# Fitting a nanobody to a phosphate-dependent exonuclease

How do you cover a surface that is oily in one place and charged just next door? That was the problem posed by this site on a phosphate-dependent exonuclease from Pseudomonadota, where leucines, isoleucines and tyrosines lay alongside histidine, glutamine and arginine. All structures and binding effects here were model predictions, and experiments might tell a different story.

The target: MRQSGRKSNQLRPISLELSPLIHAEGSCLIKIGNTHVMCSATCETTVPPFLRGQNRGWITAEYGMIPGSTSNRIKREVALGKQGGRTQEIQRLIGRVMRCVINLQKLGERQIIIDCDVINADGGTRTSAITGSYIALHLAIRLLMKKRILKVNTLISQIAAISCGIYR

The starting nanobody: QVQLQESGGGLVQAGGSLRLSCAVSGISIIGLPLYWYRQAPGKQRELVAIILAANIKAYADSAKGRFTISRDNTKNTVYLQMDNLKPEDTAVYYCNAFDSSGDYWGQGTQVTVSS

Structure prediction before any mutation:
Amino acid sequence: MRQSGRKSNQLRPISLELSPLIHAEGSCLIKIGNTHVMCSATCETTVPPFLRGQNRGWITAEYGMIPGSTSNRIKREVALGKQGGRTQEIQRLIGRVMRCVINLQKLGERQIIIDCDVINADGGTRTSAITGSYIALHLAIRLLMKKRILKVNTLISQIAAISCGIYR
Amino acid sequence: QVQLQESGGGLVQAGGSLRLSCAVSGISIIGLPLYWYRQAPGKQRELVAIILAANIKAYADSAKGRFTISRDNTKNTVYLQMDNLKPEDTAVYYCNAFDSSGDYWGQGTQVTVSS
Repeated sequence: MRQSGRKSNQLRPISLELSPLIHAEGSCLIKIGNTHVMCSATCETTVPPFLRGQNRGWITAEYGMIPGSTSNRIKREVALGKQGGRTQEIQRLIGRVMRCVINLQKLGERQIIIDCDVINADGGTRTSAITGSYIALHLAIRLLMKKRILKVNTLISQIAAISCGIYR
Repeated sequence: QVQLQESGGGLVQAGGSLRLSCAVSGISIIGLPLYWYRQAPGKQRELVAIILAANIKAYADSAKGRFTISRDNTKNTVYLQMDNLKPEDTAVYYCNAFDSSGDYWGQGTQVTVSS
């Protein structure tokens, strides 16, 4: 339960820093209130084995929190040797939502890896990661089209993105 | 049939302000991601600002704190308020709408900032 008493839409200022990562095809640092999430989209020419030869793309996501992102330091899951169930649930959700907003056949035999890293956690990390991932994906698609790696826009309309839960 | 038409460019002294407008016809801007890009002579076109649904806004580092993107859905128009202009802001500014239906660009409006 949220302790603030603030209305969800009215009390959480939203800002973005575009392309903070120089190597990823798309990235943003999304800030919703005190919650800060670094989101990136990286394009690879390999697809999961089950998609090889099907002229169709894929999107996967990885999600994590840096140790200082919460009031009590959290240990990195790599150091623990496994991901927690909540981390797995969130990254599967991000992957599913991103696949909902892109035409995977128009993407071709390519995979986009979404990475989300929570810098500051103050509620709404799931929502922040989803919105930031969409922005990072959007920027990556534009770069791939500029480089003529993609011939057509693969993003689904923003009205359809709302139906997929990208915006509240 | 979709057309984007920029206006509001011109010559301005450093420290001054301009407000660019982009009138969109042939498609509703409601729910549509909208962008401002610019291209200085001899440079690649670069993203300046983005506005998404729910008025989520983002800016390139060069524009933060000086530029404000906004939209008026009733006029089907997107704006870029540019304050405290610098000579390095001199460029052709382009309005862009980009979604599954297409990648639509205006013809651009020249902004020239003299020192």

We will number residues sequentially along each chain, without an antibody scheme, and compare each variant with the working design, meaning the best one up to that point.

## F98Y

The replacement F98Y, in CDR3, was predicted to make the binder less sticky toward the target. Phe98 had rested against the target's His138, Arg142, Met145 and Asn153. Tyrosine added only a hydroxyl, but the variant could not be placed reliably, so the cause remained unclear. Phenylalanine stayed.

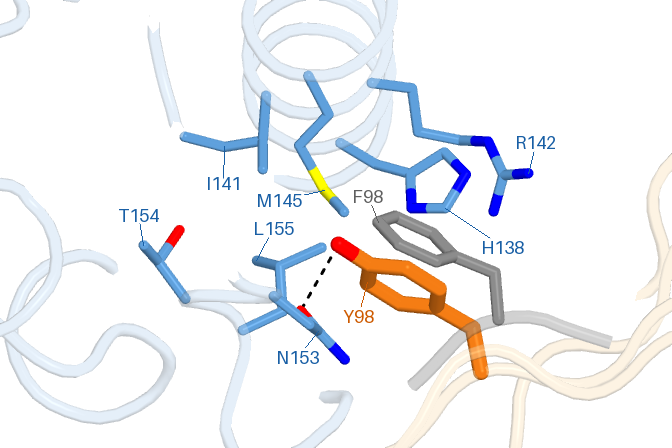
F98Y near the target's His138, Arg142, Met145 and Asn153, with the old side chain gray, the new one orange and target residues blue. Only one of the repeated predictions is pictured each time, with dashes for its possible hydrogen bonds; a bond that most other predictions lack is treated as absent in the text.

## D103Y

The D103Y variant's affinity was estimated to be lower than the working design's. Asp103, also in CDR3, had formed a salt bridge with the target's Arg142. No trustworthy pose emerged, but a neutral tyrosine could not supply that charge pairing, a plausible reason for the loss. Aspartate was kept.

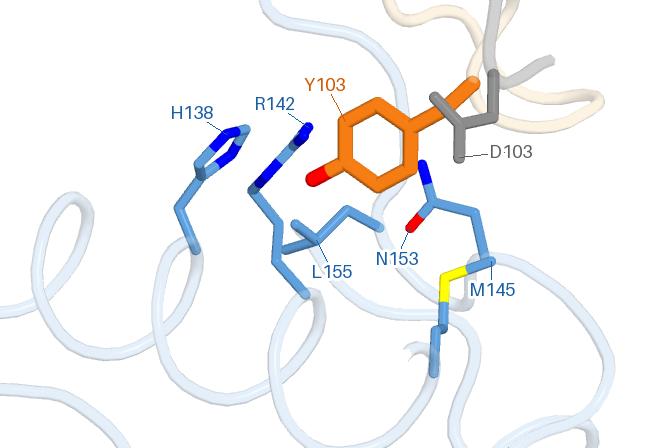
D103Y beside the target's Arg142 and Met145.

## P33S

Under P33S, predicted binding was better. In CDR1, Pro33 had leaned on the target's His138 and Gln158, whereas serine hydrogen-bonded to Gln158. Either that bond or release from proline's rigid ring may have helped. This variant became the working design.

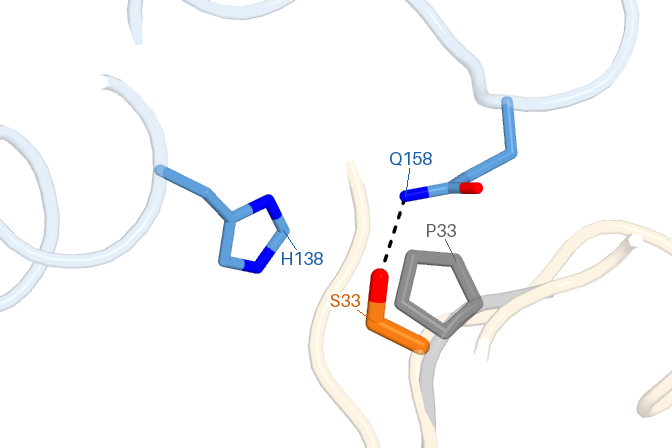
P33S with the target's His138 and Gln158.

## S33P, I56L and F98L

Together, S33P, I56L and F98L made the binder stickier in the model, and all three were carried forward. Pro33 regained its earlier contacts at the cost of serine's hydrogen bond. In CDR2, Ile56 had touched the target's Ile14 and Tyr167; leucine, branching farther from the backbone, also reached Leu16 and Ile135. The binder's Leu98 retained only Asn153 among phenylalanine's target partners.

Elsewhere, the binder's Leu52 picked up the target's Tyr134, and its Lys64 hydrogen-bonded to the target backbone at Leu16. Better coverage of the hydrophobic patch was a tempting explanation, but no single replacement could take the credit.

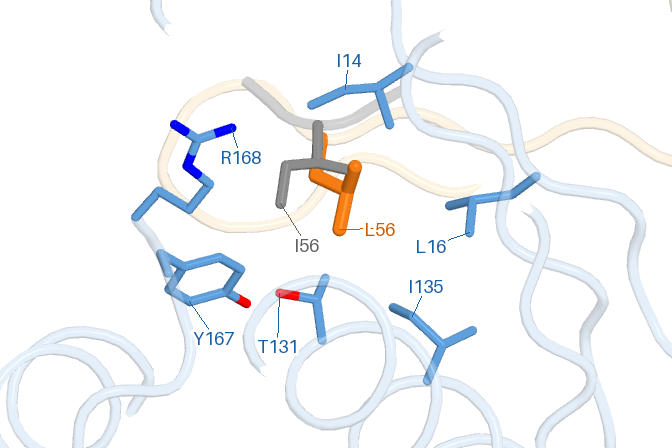
I56L among the target's Ile14, Leu16, Ile135 and Tyr167.

## G31W, Y35S and L52S

With G31W, Y35S and L52S, estimated affinity fell far below the working design's, and the set was dropped. Gly31 had grazed the target's Gln158 and Ile159, Tyr35 had hydrogen-bonded to its His138, and Leu52 had covered its Tyr134 and Ile135. Without a dependable pose, crowding by tryptophan could not be separated from contacts lost to the serines.

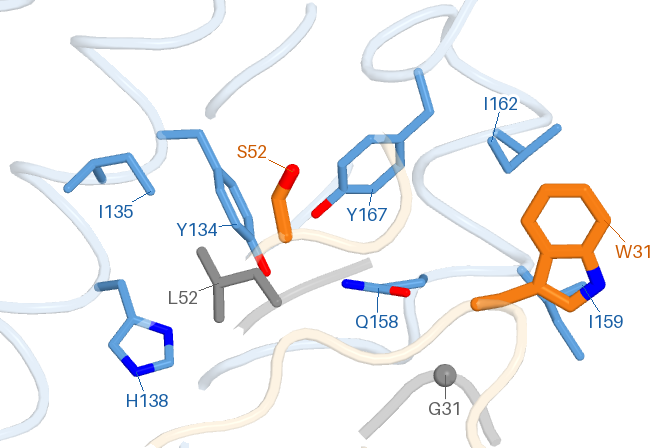
L52S and G31W near the target's Tyr134, Ile135, Gln158 and Ile159.

## I50A, A53F and L98S

Under I50A, A53F and L98S, modelled binding was much worse. Ile50 had met the target's Leu18, Ala53 its Gln158 and Tyr167, and Leu98 its Asn153. The new arrangement was uncertain. Shorter side chains may have lost packing, or phenylalanine may have disturbed the backbone hydrogen bond from position 53 to the target's Gln158. None was retained.

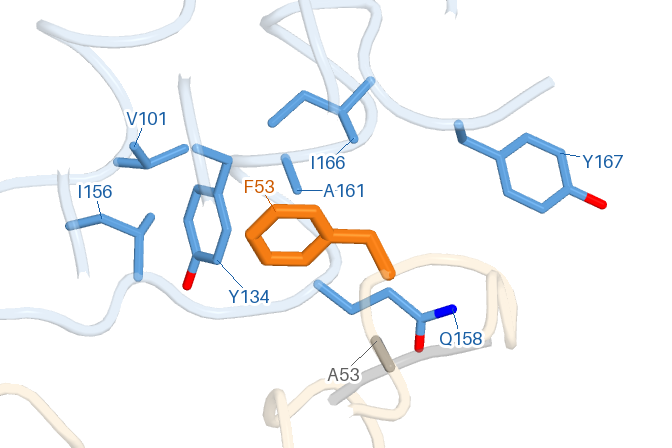
A53F near the target's Tyr134, Gln158 and Tyr167.

## A58I

A58I left the binder far less sticky by prediction. Ala58, in CDR2, had sat against Leu16 and Leu18 on a target strand. Isoleucine kept both and reached the target's Ile135, but the binder's Leu52 lost the target's Tyr134. The extra bulk perhaps upset neighbouring packing, and alanine stayed.

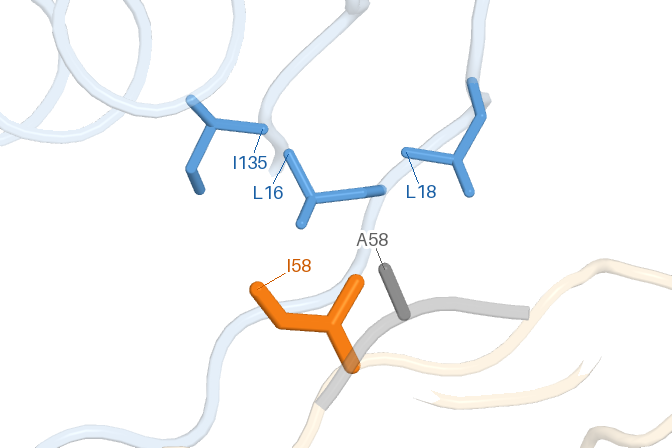
A58I against the target's Leu16, Leu18 and Ile135.

## L52M

The L52M variant's affinity was estimated to be below the working design's. Leu52, in CDR2, had lain on the target's helical Tyr134 and Ile135, and methionine touched His138 as well. The contacts alone did not explain the decline, though ordering a more flexible chain may have carried a cost. Leucine remained.

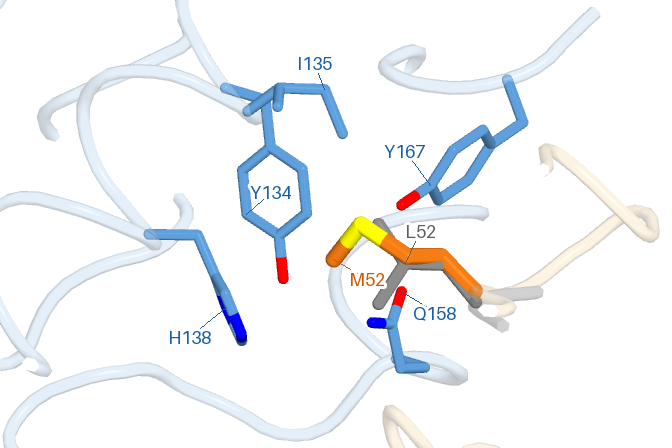
L52M beside the target's Tyr134, Ile135 and His138.

## Y35Q

Under Y35Q, computed binding was far worse. Tyr35, in CDR1, had pressed against the target's His138 and Arg142 while hydrogen-bonding to the histidine. Glutamine still touched His138 but lost the bond and the arginine contact, and nearby packing rearranged. Polarity alone seemed no substitute for tyrosine's reach and shape, so the variant was set aside.

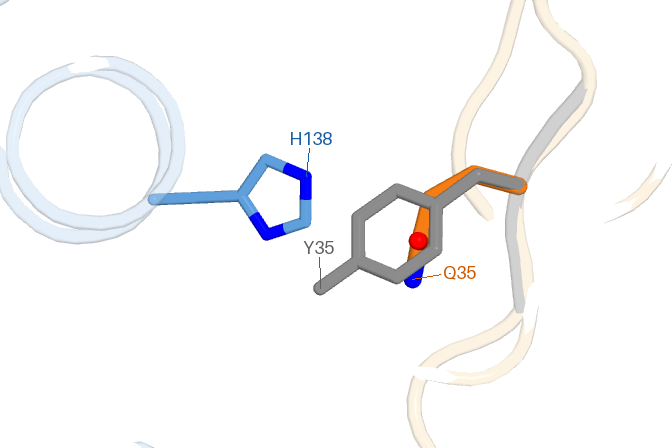
Y35Q at the target's His138, with the old binder laid onto the new pose.

## L52F, N55G and L98Y

Combining L52F, N55G and L98Y was predicted to make the binder much less sticky. Phe52 traded the target's Tyr134 for His138, while binder position 55 had no lasting contact before or after. Tyr98 added packing on the target's His138 and Arg142, plus a hydrogen bond to the histidine, but the binder's Lys64 lost its bond to the target backbone. Notice that new contacts did not guarantee a gain. The working design stood.

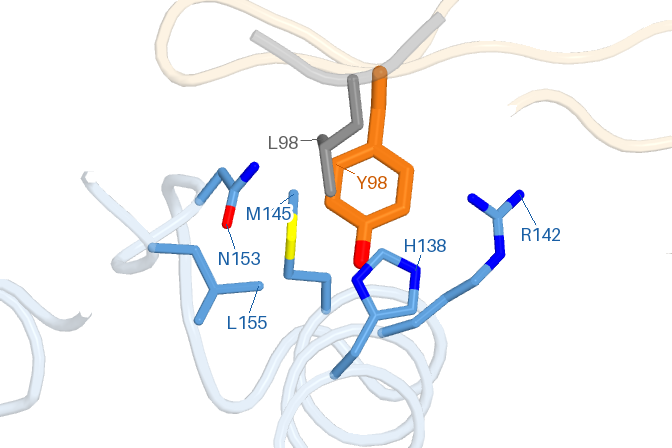
L98Y among the target's His138, Arg142 and Asn153.

## Y35L

For Y35L, estimated affinity was lower than the working design's. Like glutamine, leucine touched the target's His138 without tyrosine's hydrogen bond or its contact with Arg142. The binder shifted, and its framework Tyr37 bonded to that histidine instead, perhaps compensating in part. Tyr35 was kept.

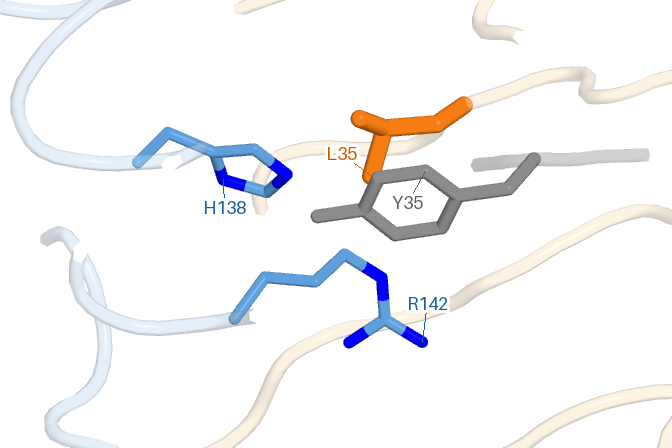
Y35L with the target's His138 and Arg142.

## I50S, A53T and L98Y

Under I50S, A53T and L98Y, predicted binding was much worse, and none went forward. Serine removed hydrophobic bulk facing the target's Leu18, threonine added a branch near its Gln158 and Tyr167, and tyrosine enlarged the side chain by its Asn153. With no credible pose, the blame could not be divided.

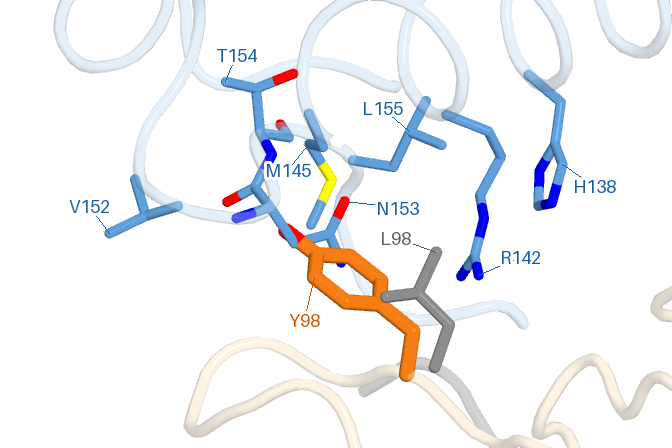
L98Y near the target's His138, Arg142 and Asn153, with the variant laid onto the earlier design's pose.

## P33G

P33G rendered the binder stickier in the model and entered the working design. Proline had contacted the target's His138 and Gln158, yet glycine merely brushed Gln158, so direct contact did not explain the gain. Since serine had also beaten proline, a freer CDR1 backbone was a reasonable inference.

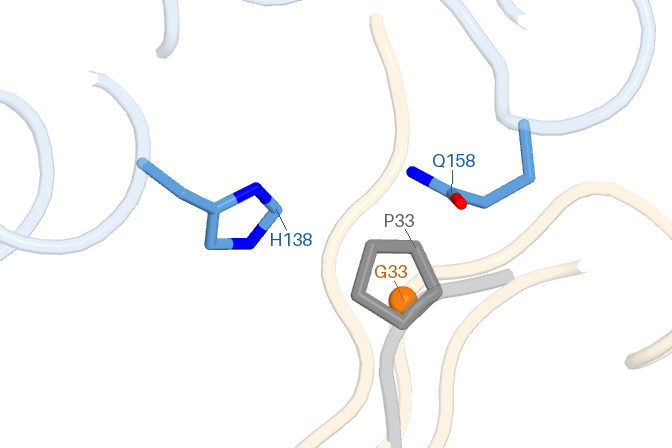
P33G beside the target's His138 and Gln158.

## L52W

The L52W variant's estimated affinity was far below the new working design's. Leu52 by then touched the target's Tyr134, His138 and Gln158; tryptophan left His138 and reached Thr131 and Ile135. The binder moved, and its Gly31, Tyr35 and Tyr37 lost hydrogen bonds to the target's Gln158, His138 and Arg142, respectively, although Tyr37 found the histidine instead. The large ring apparently displaced the polar network, and leucine stayed.

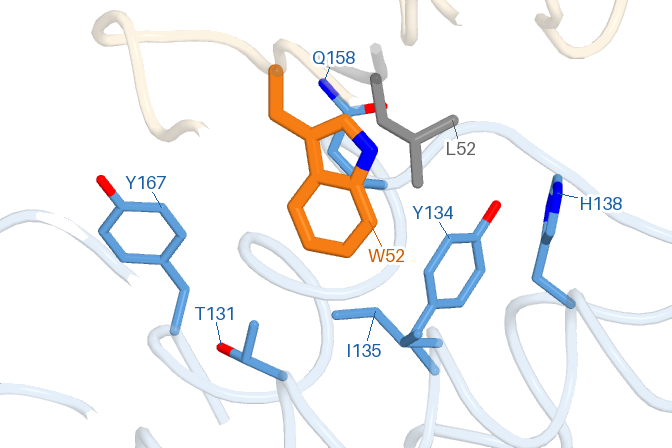
L52W among the target's Thr131, Tyr134, Ile135 and Gln158.

## A54N

Under A54N, modelled binding was far worse. Ala54, in CDR2, had rested on the target's Tyr167, while asparagine found no stable partner. The binder's Leu56 also lost the target's Ile135 and Tyr167, and its Ala53 lost the target's Ile162. A larger, polar group seemed ill suited to this patch, and it was not adopted.

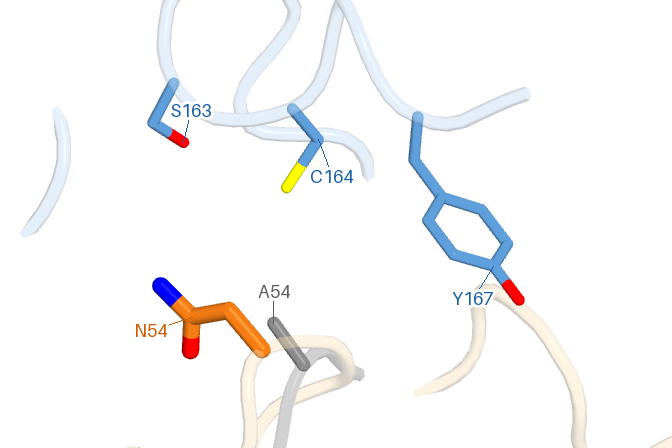
A54N near the target's Ser163, Cys164 and Tyr167.

## K57T

K57T was predicted to leave the binder much less sticky. Both lysine and threonine at this CDR2 position only skimmed the target's Leu16, so the contacts offered no explanation. Lysine remained.

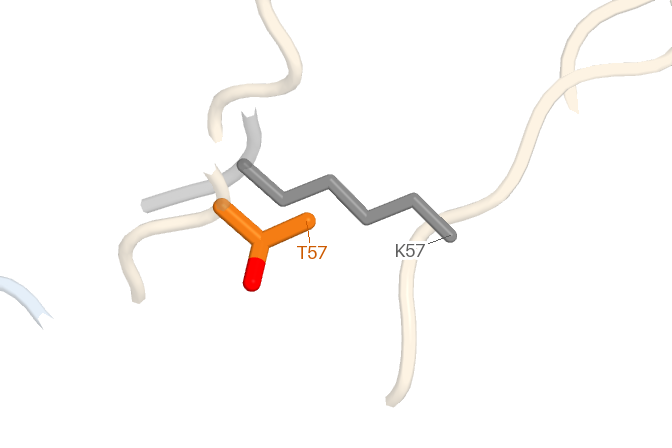
K57T, with no target residue close enough to be drawn.

## A58G

The A58G variant's affinity was estimated to be far lower than the working design's, and alanine was retained. Without the methyl group, contact with the target's Leu16 and Leu18 nearly vanished. The binder's Ala53 also lost the target's Ile162 and Tyr167, and gains such as a salt bridge from its Lys64 to the target's Glu17 did not compensate. Taken with A58I, this suggested a space suited to alanine's size.

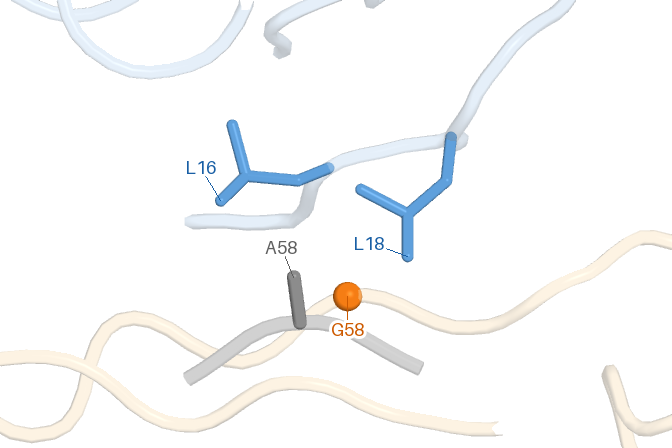
A58G opposite the target's Leu16 and Leu18.

## What the target wanted

The best design overall carried P33G, I56L and F98L. It was predicted to bind far better than the starting nanobody, with moderate confidence in the modelled interface.

Its sequence: QVQLQESGGGLVQAGGSLRLSCAVSGISIIGLGLYWYRQAPGKQRELVAIILAANLKAYADSAKGRFTISRDNTKNTVYLQMDNLKPEDTAVYYCNALDSSGDYWGQGTQVTVSS

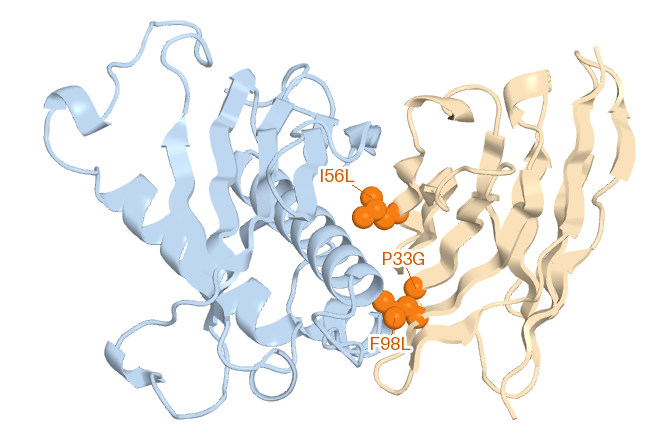
The final complex, with the target pale blue, the binder pale orange and the replacements P33G, I56L and F98L as orange spheres.

So what should we take away? The predictions favored compact hydrophobic side chains in CDR2. The binder's Ile50 and Ala58 covered the target's strand leucines, its Leu52 lay on the helix bearing Tyr134, and its Ala53, Ala54 and Leu56 gathered around the target's Tyr167.

Next door, they favored specific polar partners: the binder's Tyr35 for the target's His138, and its Asp103, supported by Tyr37 and Asn96, for the target's Arg142. Backbone hydrogen bonds tied the binder's Gly31 and Ala53 to the target's Gln158, and its Asp99 to the target's Asn153. Glycine or serine was preferred to proline at binder position 33, while leucines at 56 and 98 were supported only in combination.

The predictions argued against larger side chains at binder positions 52 and 58, glycine at 58, asparagine at 54, threonine at 57, and giving up Tyr35 or Asp103. They favored a close hydrophobic fit that left the polar partners in place.